# Mutating a nanobody against a Bordetella LprI-like domain

The target is a Bordetella protein containing a lysozyme inhibitor LprI-like N-terminal domain, and the sequence used here may represent just one domain of it. The binder is a nanobody (VHH) of 114 residues.

Target sequence: MNACEAAIGNQPRTAMQACLSSRLKNAQENLQRAYARARDELKAIDSSATPHALQALKASRESFNVFMDKECKRQGAAMLGGSGSGDVELACQVALTRWRADALRQD

Starting nanobody sequence: QVQLVESGGGLVQAGGSLRLSCAASGSISSFNIMGWYRQAPGKQRELVAAIAGESSTMYADSVKGRFTLSRDNAKNTVYLQMNSLKPEDTAVYYCNVFTGESYWGQGTQVTVSS

Structure prediction before any mutation:
């Protein structure tokens, strides 16, 4: 279920795109803060293993971006040209970005 | 509500293999993201592998070629086949399921002796 369906109810599709775009922007900001926190924690440890861990974090971030792009394009394509394909792609991006940020939190 | 049951951890010698499984039950959509994270003492929790849909997978660079994630959608279960295990793979492995929100397992210990 996408992040905006309850929020917009029966409003026009333009409201859906605006809602999803806003939610994506917020999710991206939260994810960037999560990456920064993870990086800063590694730097604060400052062990001989820190450079390898920083490179692994960077590589994992790059792999996630590729994964999200491909999967969300696949979900949009599964709409077979329907008018909601862009909404599905954006909703996927919101969901995966939130998933990544939540998983990076060290609770 | 989603419940996760993890199994398959244990002690194994370096070079050996283990297969982890994670069965999800409860209010699960047919489309979800499932995967494995791990955390060793004194280290951050890291993504090991994740699968979306039937075949969209990602792996940590440190496990590519050695670990294989697969999914049985009929059972809402993912399997992590871990081959060529190294002491560096020693960690608690956590199942993660995302259905619009994240659910986490209790963790299963994997210990690789040198």
């Amino acid at each position: 279920m996408n992040a905006c369906e309850a929020a917009i109810g029966n409003q026009p599709r333009t409201a859906m795109q605006a809602c999803l775009s806003s939610r994506l922007k917020n999710a991206q900001e939260n994810l960037q803060r999560a990456y920064a926190r993870a990086r800063d924690e590694l730097k604060a440890i400052d062990s001989s293993a820190t450079p390898h861990a920083l490179q692994a974090l960077k590589a994992s971030r790059e792999s996630f971006n590729v994964f999200m792009d491909k999967e969300c394009k696949r979900q949009g394509a599964a709409m077979l040209g329907g008018s909601g394909s862009g909404d599905v792609e954006l909703a996927c991006q919101v969901a995966l970005t939130r998933w990544r940020a939540d998983a990076l939190r060290q609770d | 509500q989603v419940q996760l049951v993890e199994s398959g951890g244990g002690l194994v010698q370096a070079g050996g293999s283990l297969r982890l499984s994670c069965a999800a039950s409860g209010s699960i959509s047919s489309f979800n993201i499932m995967g494995w994270y791990r955390q060793a003492p004194g280290k951050q929790r890291e993504l090991v592998a994740a699968i979306a849909g039937e075949s969209s997978t990602m792996y940590a660079d440190s496990v590519k070629g050695r670990f294989t994630l697969s999914r049985d959608n009929a059972k809402n279960t993912v399997y992590l086949q871990m081959n060529s295990l190294k002491p560096e793979d020693t960690a608690v492995y956590y199942c993660n399921v995302f259905t619009g929100e994240s659910y986490w397992g209790q963790g299963t210990q994997v210990t690789v002796s040198s």

The binding site is mostly helical. It includes the target's aromatic residues F64, F67 and W99, the aliphatic A95, L96 and A103, and charged residues such as E41, E71 and D102. The nanobody meets this surface with its three complementarity-determining regions (CDRs) and part of its framework. Residues are numbered sequentially along each chain, without an antibody numbering scheme.

All structures and effects described here are predictions, and none comes from a binding measurement. Each candidate adds one mutation to the baseline, the best design so far, and is compared with it.

## 1. S to R at position 56

Mutating S to R at position 56, in CDR2, brings a large decline in predicted affinity from the baseline. The binder's S56 lies against the target's E71 and forms a hydrogen bond with it. Arginine might seem a natural partner for glutamate, but this candidate has no reliably modelled binding pose. A plausible inference is that the position suits a short hydrogen-bonding group, and that a long side chain overshoots its partner. S56 stays.

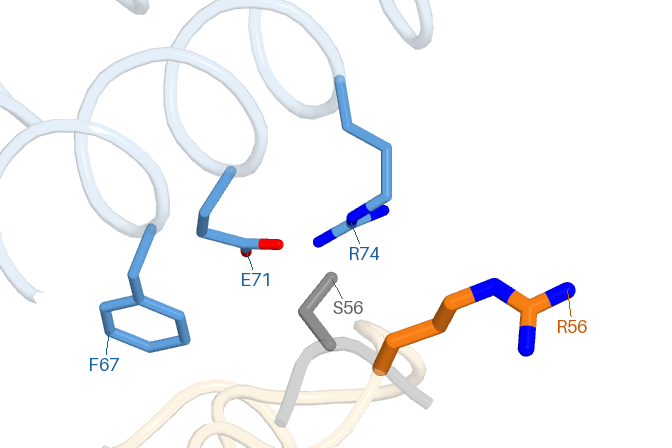
S to R at position 56, overlaid on the baseline pose near the target's F67, E71 and R74, with the old side chain in gray, the new one in orange and target residues in blue. These views use one predicted model apiece and draw its polar contacts as dashes; the text follows the consensus of the predictions, so the two can differ.

## 2. A to I at position 52

For predicted binding to the target, A to I at position 52 is strongly detrimental. The methyl group of this CDR2 alanine rests on the target's F67 and E71. With isoleucine in its place, the complex cannot be modelled with confidence. The space probably has little room for a branched side chain, even a hydrophobic one, and A52 is retained.

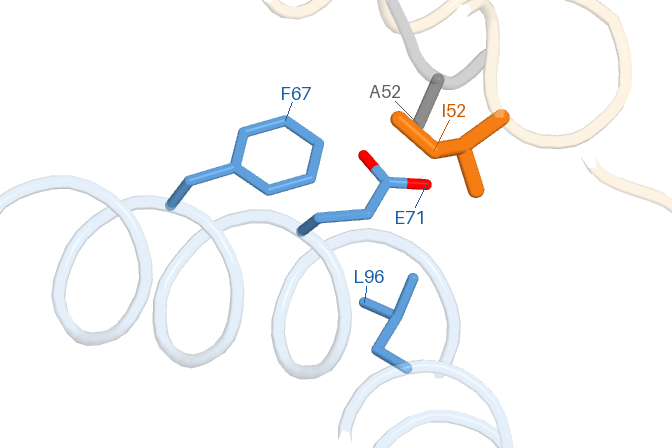
A to I at position 52, with the target's F67, E71 and L96.

## 3. N to D at position 96

The binder is altered by N to D at position 96, and its predicted grip on the target loosens. N96, in CDR3, makes a hydrogen bond to the target's W99, whereas the aspartate candidate yields no dependable pose. Aspartate has nearly the same shape as asparagine, but lacks the amide NH₂ and carries a negative charge. That charge may be costly to shield from water beside an aromatic ring. The baseline is unchanged.

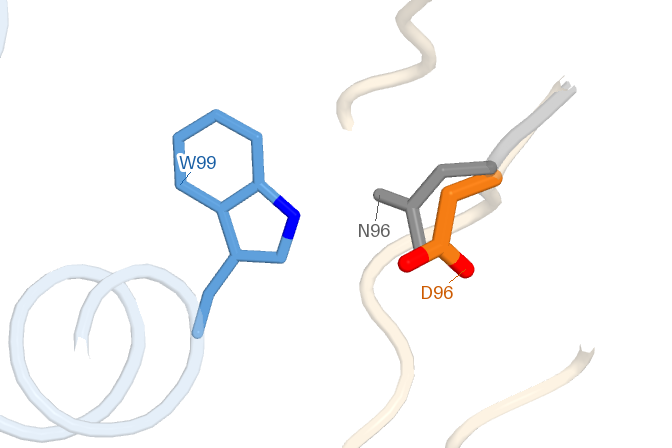
N to D at position 96, overlaid on the baseline pose beside the target's W99.

## 4. S to P at position 56

If the binder is given S to P at position 56, it is expected to bind far worse. Proline has no hydroxyl to reproduce the serine's hydrogen bond with the target's E71, and its ring restricts the backbone. Either property could explain why no convincing pose emerges. Compactness alone seems insufficient here, and the mutation is discarded.

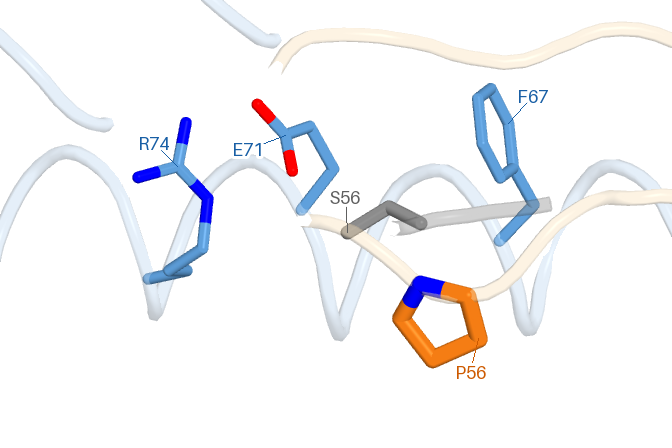
S to P at position 56, overlaid on the baseline pose with the target's F67, E71 and R74.

## 5. F to M at position 98

With F to M at position 98, computed affinity falls far below the baseline. The binder's F98, in CDR3, packs against the target's A95 and W99. Methionine is also hydrophobic, but it replaces a flat, rigid ring with a flexible chain, and the resulting pose is uncertain. This suggests that the patch depends on shape as well as hydrophobicity. F98 remains.

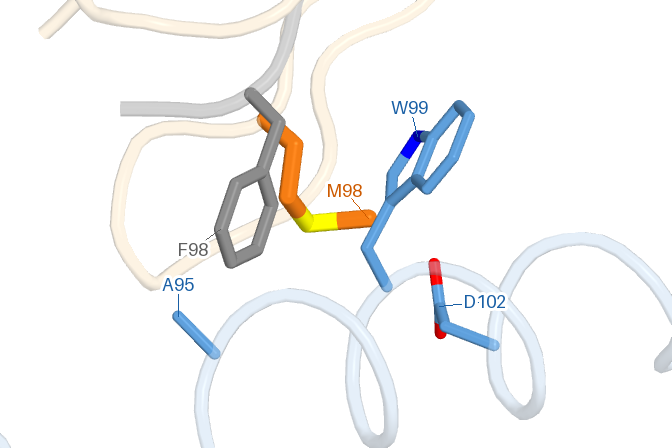
F to M at position 98, overlaid on the baseline pose with the target's A95, W99 and D102.

## 6. T to R at position 57

For modelled binding, T to R at position 57 is highly detrimental. T57, in CDR2, only grazes the target's F67, yet the arginine candidate has no trustworthy pose. So slight a contact does not explain the result, although the added positive charge may play a part. The mutation is not carried forward.

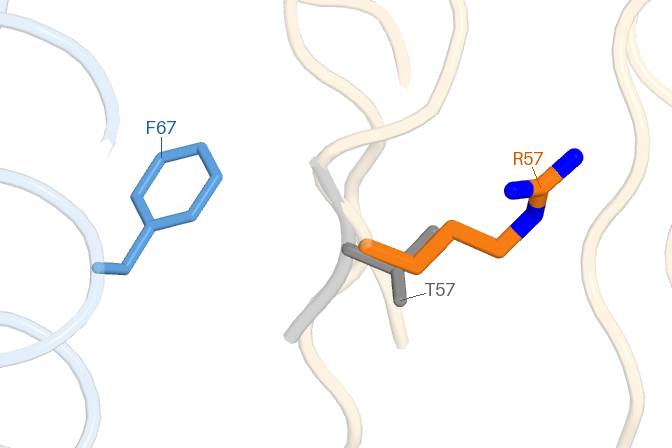
T to R at position 57, overlaid on the baseline pose near the target's F67.

## 7. F to K at position 31

Changing F to K at position 31 tightens the binder's predicted grip. In CDR1, F31 packs against the target's Q75, while the lysine that replaces it makes no persistent contact with the target. The contacts therefore do not account for the gain. One possibility is that this position is largely exposed, so that a flexible, charged side chain suits it better than an aromatic ring. The candidate with K31 becomes the baseline.

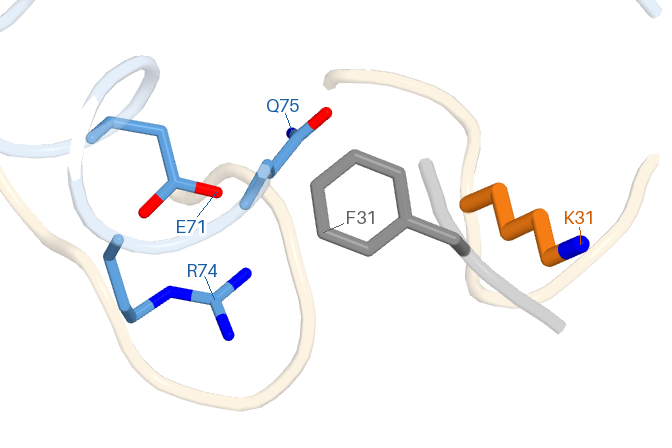
F to K at position 31, with the target's E71, R74 and Q75.

## 8. F to N at position 98

Given F to N at position 98, the binder is predicted to bind much less well. In the current baseline, its F98 lies against the target's A95, R98 and W99. Asparagine is smaller and polar, and this candidate cannot be placed on the target with confidence. As with methionine, the likely cause is the loss of the ring's broad packing surface. The baseline keeps F98.

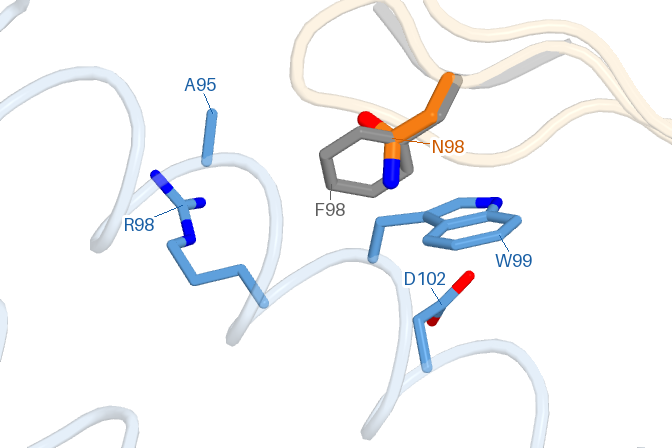
F to N at position 98, overlaid on the baseline pose with the target's A95, R98, W99 and D102.

## 9. S to T at position 56

Mutating S to T at position 56 improves predicted affinity over the baseline. Threonine preserves the serine's hydrogen bond and packing with the target's E71, and also touches the target's F67 and K70. Elsewhere, the binder's L47 loses contact with the target's W99, and its F98 with the target's R98.

Unlike arginine or proline, threonine keeps a hydroxyl close to the backbone. Its extra methyl group probably adds packing without disturbing that polar interaction. T56 joins K31 in the baseline.

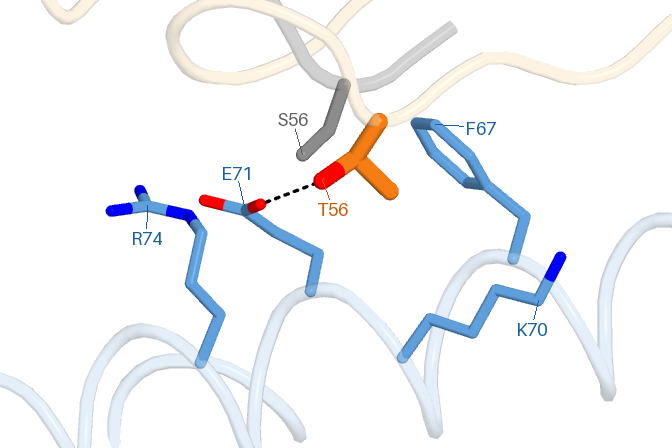
S to T at position 56, with the target's F67, K70, E71 and R74.

## 10. T to M at position 57

For predicted binding, T to M at position 57 is essentially neutral. Methionine, like threonine, makes only glancing contact with the target's F67, so its added length gains nothing evident. Because a long uncharged side chain is tolerated, length alone seems an unlikely reason for the earlier result with arginine. The baseline retains T57.

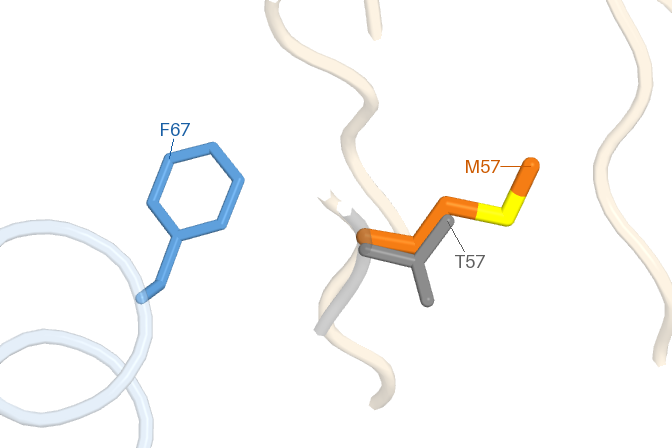
T to M at position 57, beside the target's F67.

## 11. N to G at position 96

When the binder is altered by N to G at position 96, its modelled grip loosens greatly. The hydrogen bond to the target's W99 disappears, and glycine scarcely reaches that residue.

Other contacts shift as well. The binder's A50 gains packing on the target's F67, and its S102 gains packing and a hydrogen bond with the target's D102. Meanwhile, the binder's R45 loses its hydrogen bond to the backbone of the target's A103, and T56 loses contact with the target's K70. The new contacts apparently cannot make up for removing the amide and the losses that accompany it. N96 stays.

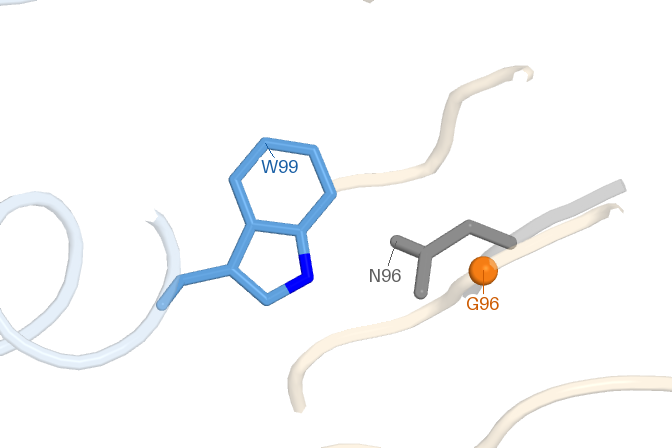
N to G at position 96, beside the target's W99.

## 12. A to F at position 50

If the binder receives A to F at position 50, it is expected to bind far more weakly. A50, in CDR2, sits against the target's W99. Phenylalanine could in principle pair with that ring, but no credible pose is found. Where a methyl group already reaches the target, a phenyl ring probably crowds the interface. The mutation is set aside.

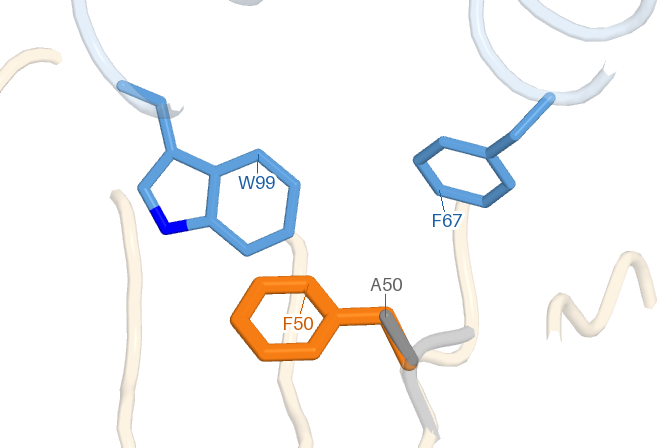
A to F at position 50, overlaid on the baseline pose with the target's F67 and W99.

## 13. F to I at position 98

With F to I at position 98, predicted affinity drops steeply from the baseline. The phenylalanine's packing on the target's A95 and W99 gives way to an uncertain pose. Isoleucine is strongly hydrophobic, but it is shorter and branches near the backbone. Together with methionine and asparagine, it points to a need for a flat aromatic side chain here. F98 is kept.

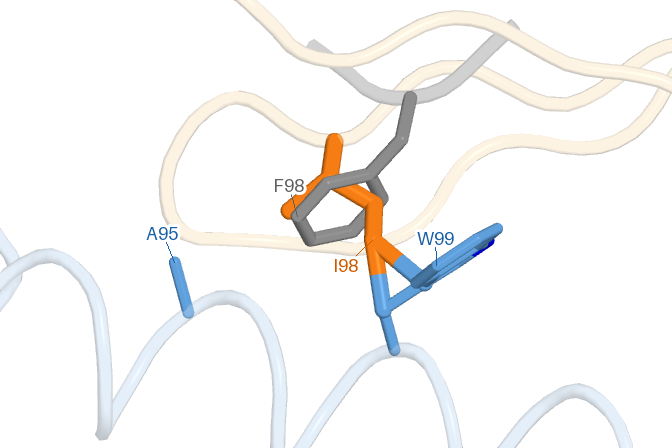
F to I at position 98, with the target's A95 and W99.

## 14. N to M at position 96

For computed binding, N to M at position 96 is severely detrimental. Methionine is longer than asparagine and poorly suited to replacing its hydrogen bond with the target's W99, and the candidate has no well-defined pose. Aspartate, glycine and methionine differ widely, but all lack the neutral amide, which suggests that this group is what the position needs. The baseline stands.

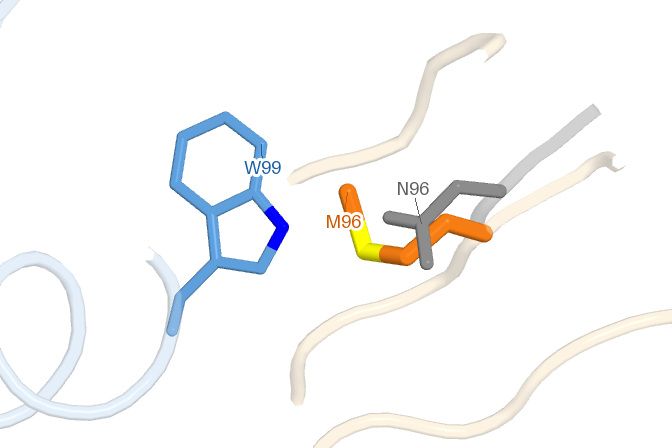
N to M at position 96, beside the target's W99.

## 15. I to Q at position 33

Replacing I with Q at position 33 greatly loosens the binder's predicted grip. I33, in CDR1, packs against the target's L96 and W99, while the glutamine candidate cannot be positioned reliably. A polar amide on this nonpolar patch would probably give up hydrogen bonds to water with little in return. The mutation is dropped.

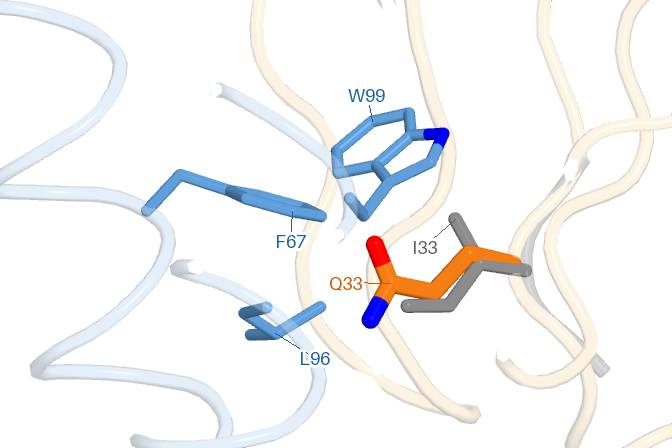
I to Q at position 33, overlaid on the baseline pose with the target's F67, L96 and W99.

## 16. I to F at position 33

If the binder is given I to F at position 33, it is predicted to bind better. Phenylalanine maintains the packing on the target's L96 and W99 and extends it to A95. Elsewhere, the binder's L47 gains contact with the target's F64, A50 with F67, and F98 with R98, while the binder's Y37 loses contact with W99.

Set beside the glutamine result, this suggests a patch that prefers a nonpolar partner and has room for a larger one. The neighbouring adjustments may also contribute. F33 is carried forward.

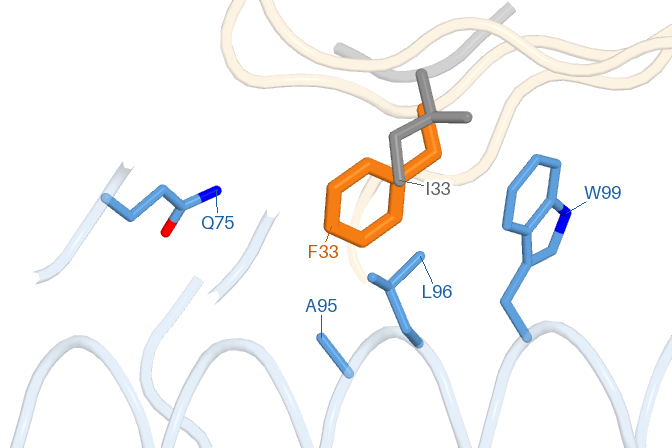
I to F at position 33, with the target's Q75, A95, L96 and W99.

## The resulting design

The best design overall is candidate 16, which combines F to K at position 31, I to F at position 33 and S to T at position 56. It is predicted to bind far better than the starting nanobody, and its interface is modelled with confidence.

Final nanobody sequence: QVQLVESGGGLVQAGGSLRLSCAASGSISSKNFMGWYRQAPGKQRELVAAIAGESTTMYADSVKGRFTLSRDNAKNTVYLQMNSLKPEDTAVYYCNVFTGESYWGQGTQVTVSS

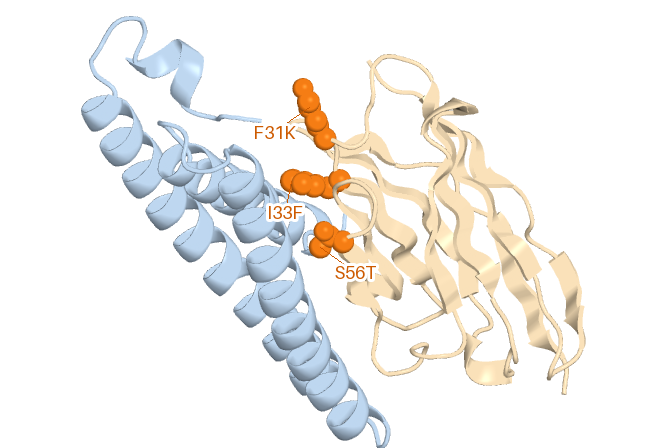
The whole final complex, with the target in pale blue, the binder in pale orange and the side chains that differ from the start as orange spheres.

## What this target wants from a binder

The predictions favor a close fit around the target's W99. Phenylalanines at binder positions 33 and 98 cover that residue and its neighbours, N96 supplies a hydrogen bond through its neutral amide, and A50 fits compactly against it.

At the target's F67 and E71, they favor short side chains: alanine at binder position 52 and threonine, with its hydroxyl and methyl groups, at 56. Binder position 31 does better with lysine than with phenylalanine, despite making no steady contact.

Other modelled contacts are untested by mutation. The binder's M58 covers the target's S63, F64 and F67, and S102 forms a hydrogen bond with the target's D102. In the framework, L47 meets the target's F64, Y37 and W104 pack on A103, Q44 forms hydrogen bonds with E41 and the A38 backbone, and R45 with the backbone of A103 and R105.

In the binder, the predictions argue against bulk at positions 50 and 52, arginine at 56 or 57, proline at 56, a polar residue such as glutamine at 33, and removal of either the amide at 96 or the aromatic ring at 98.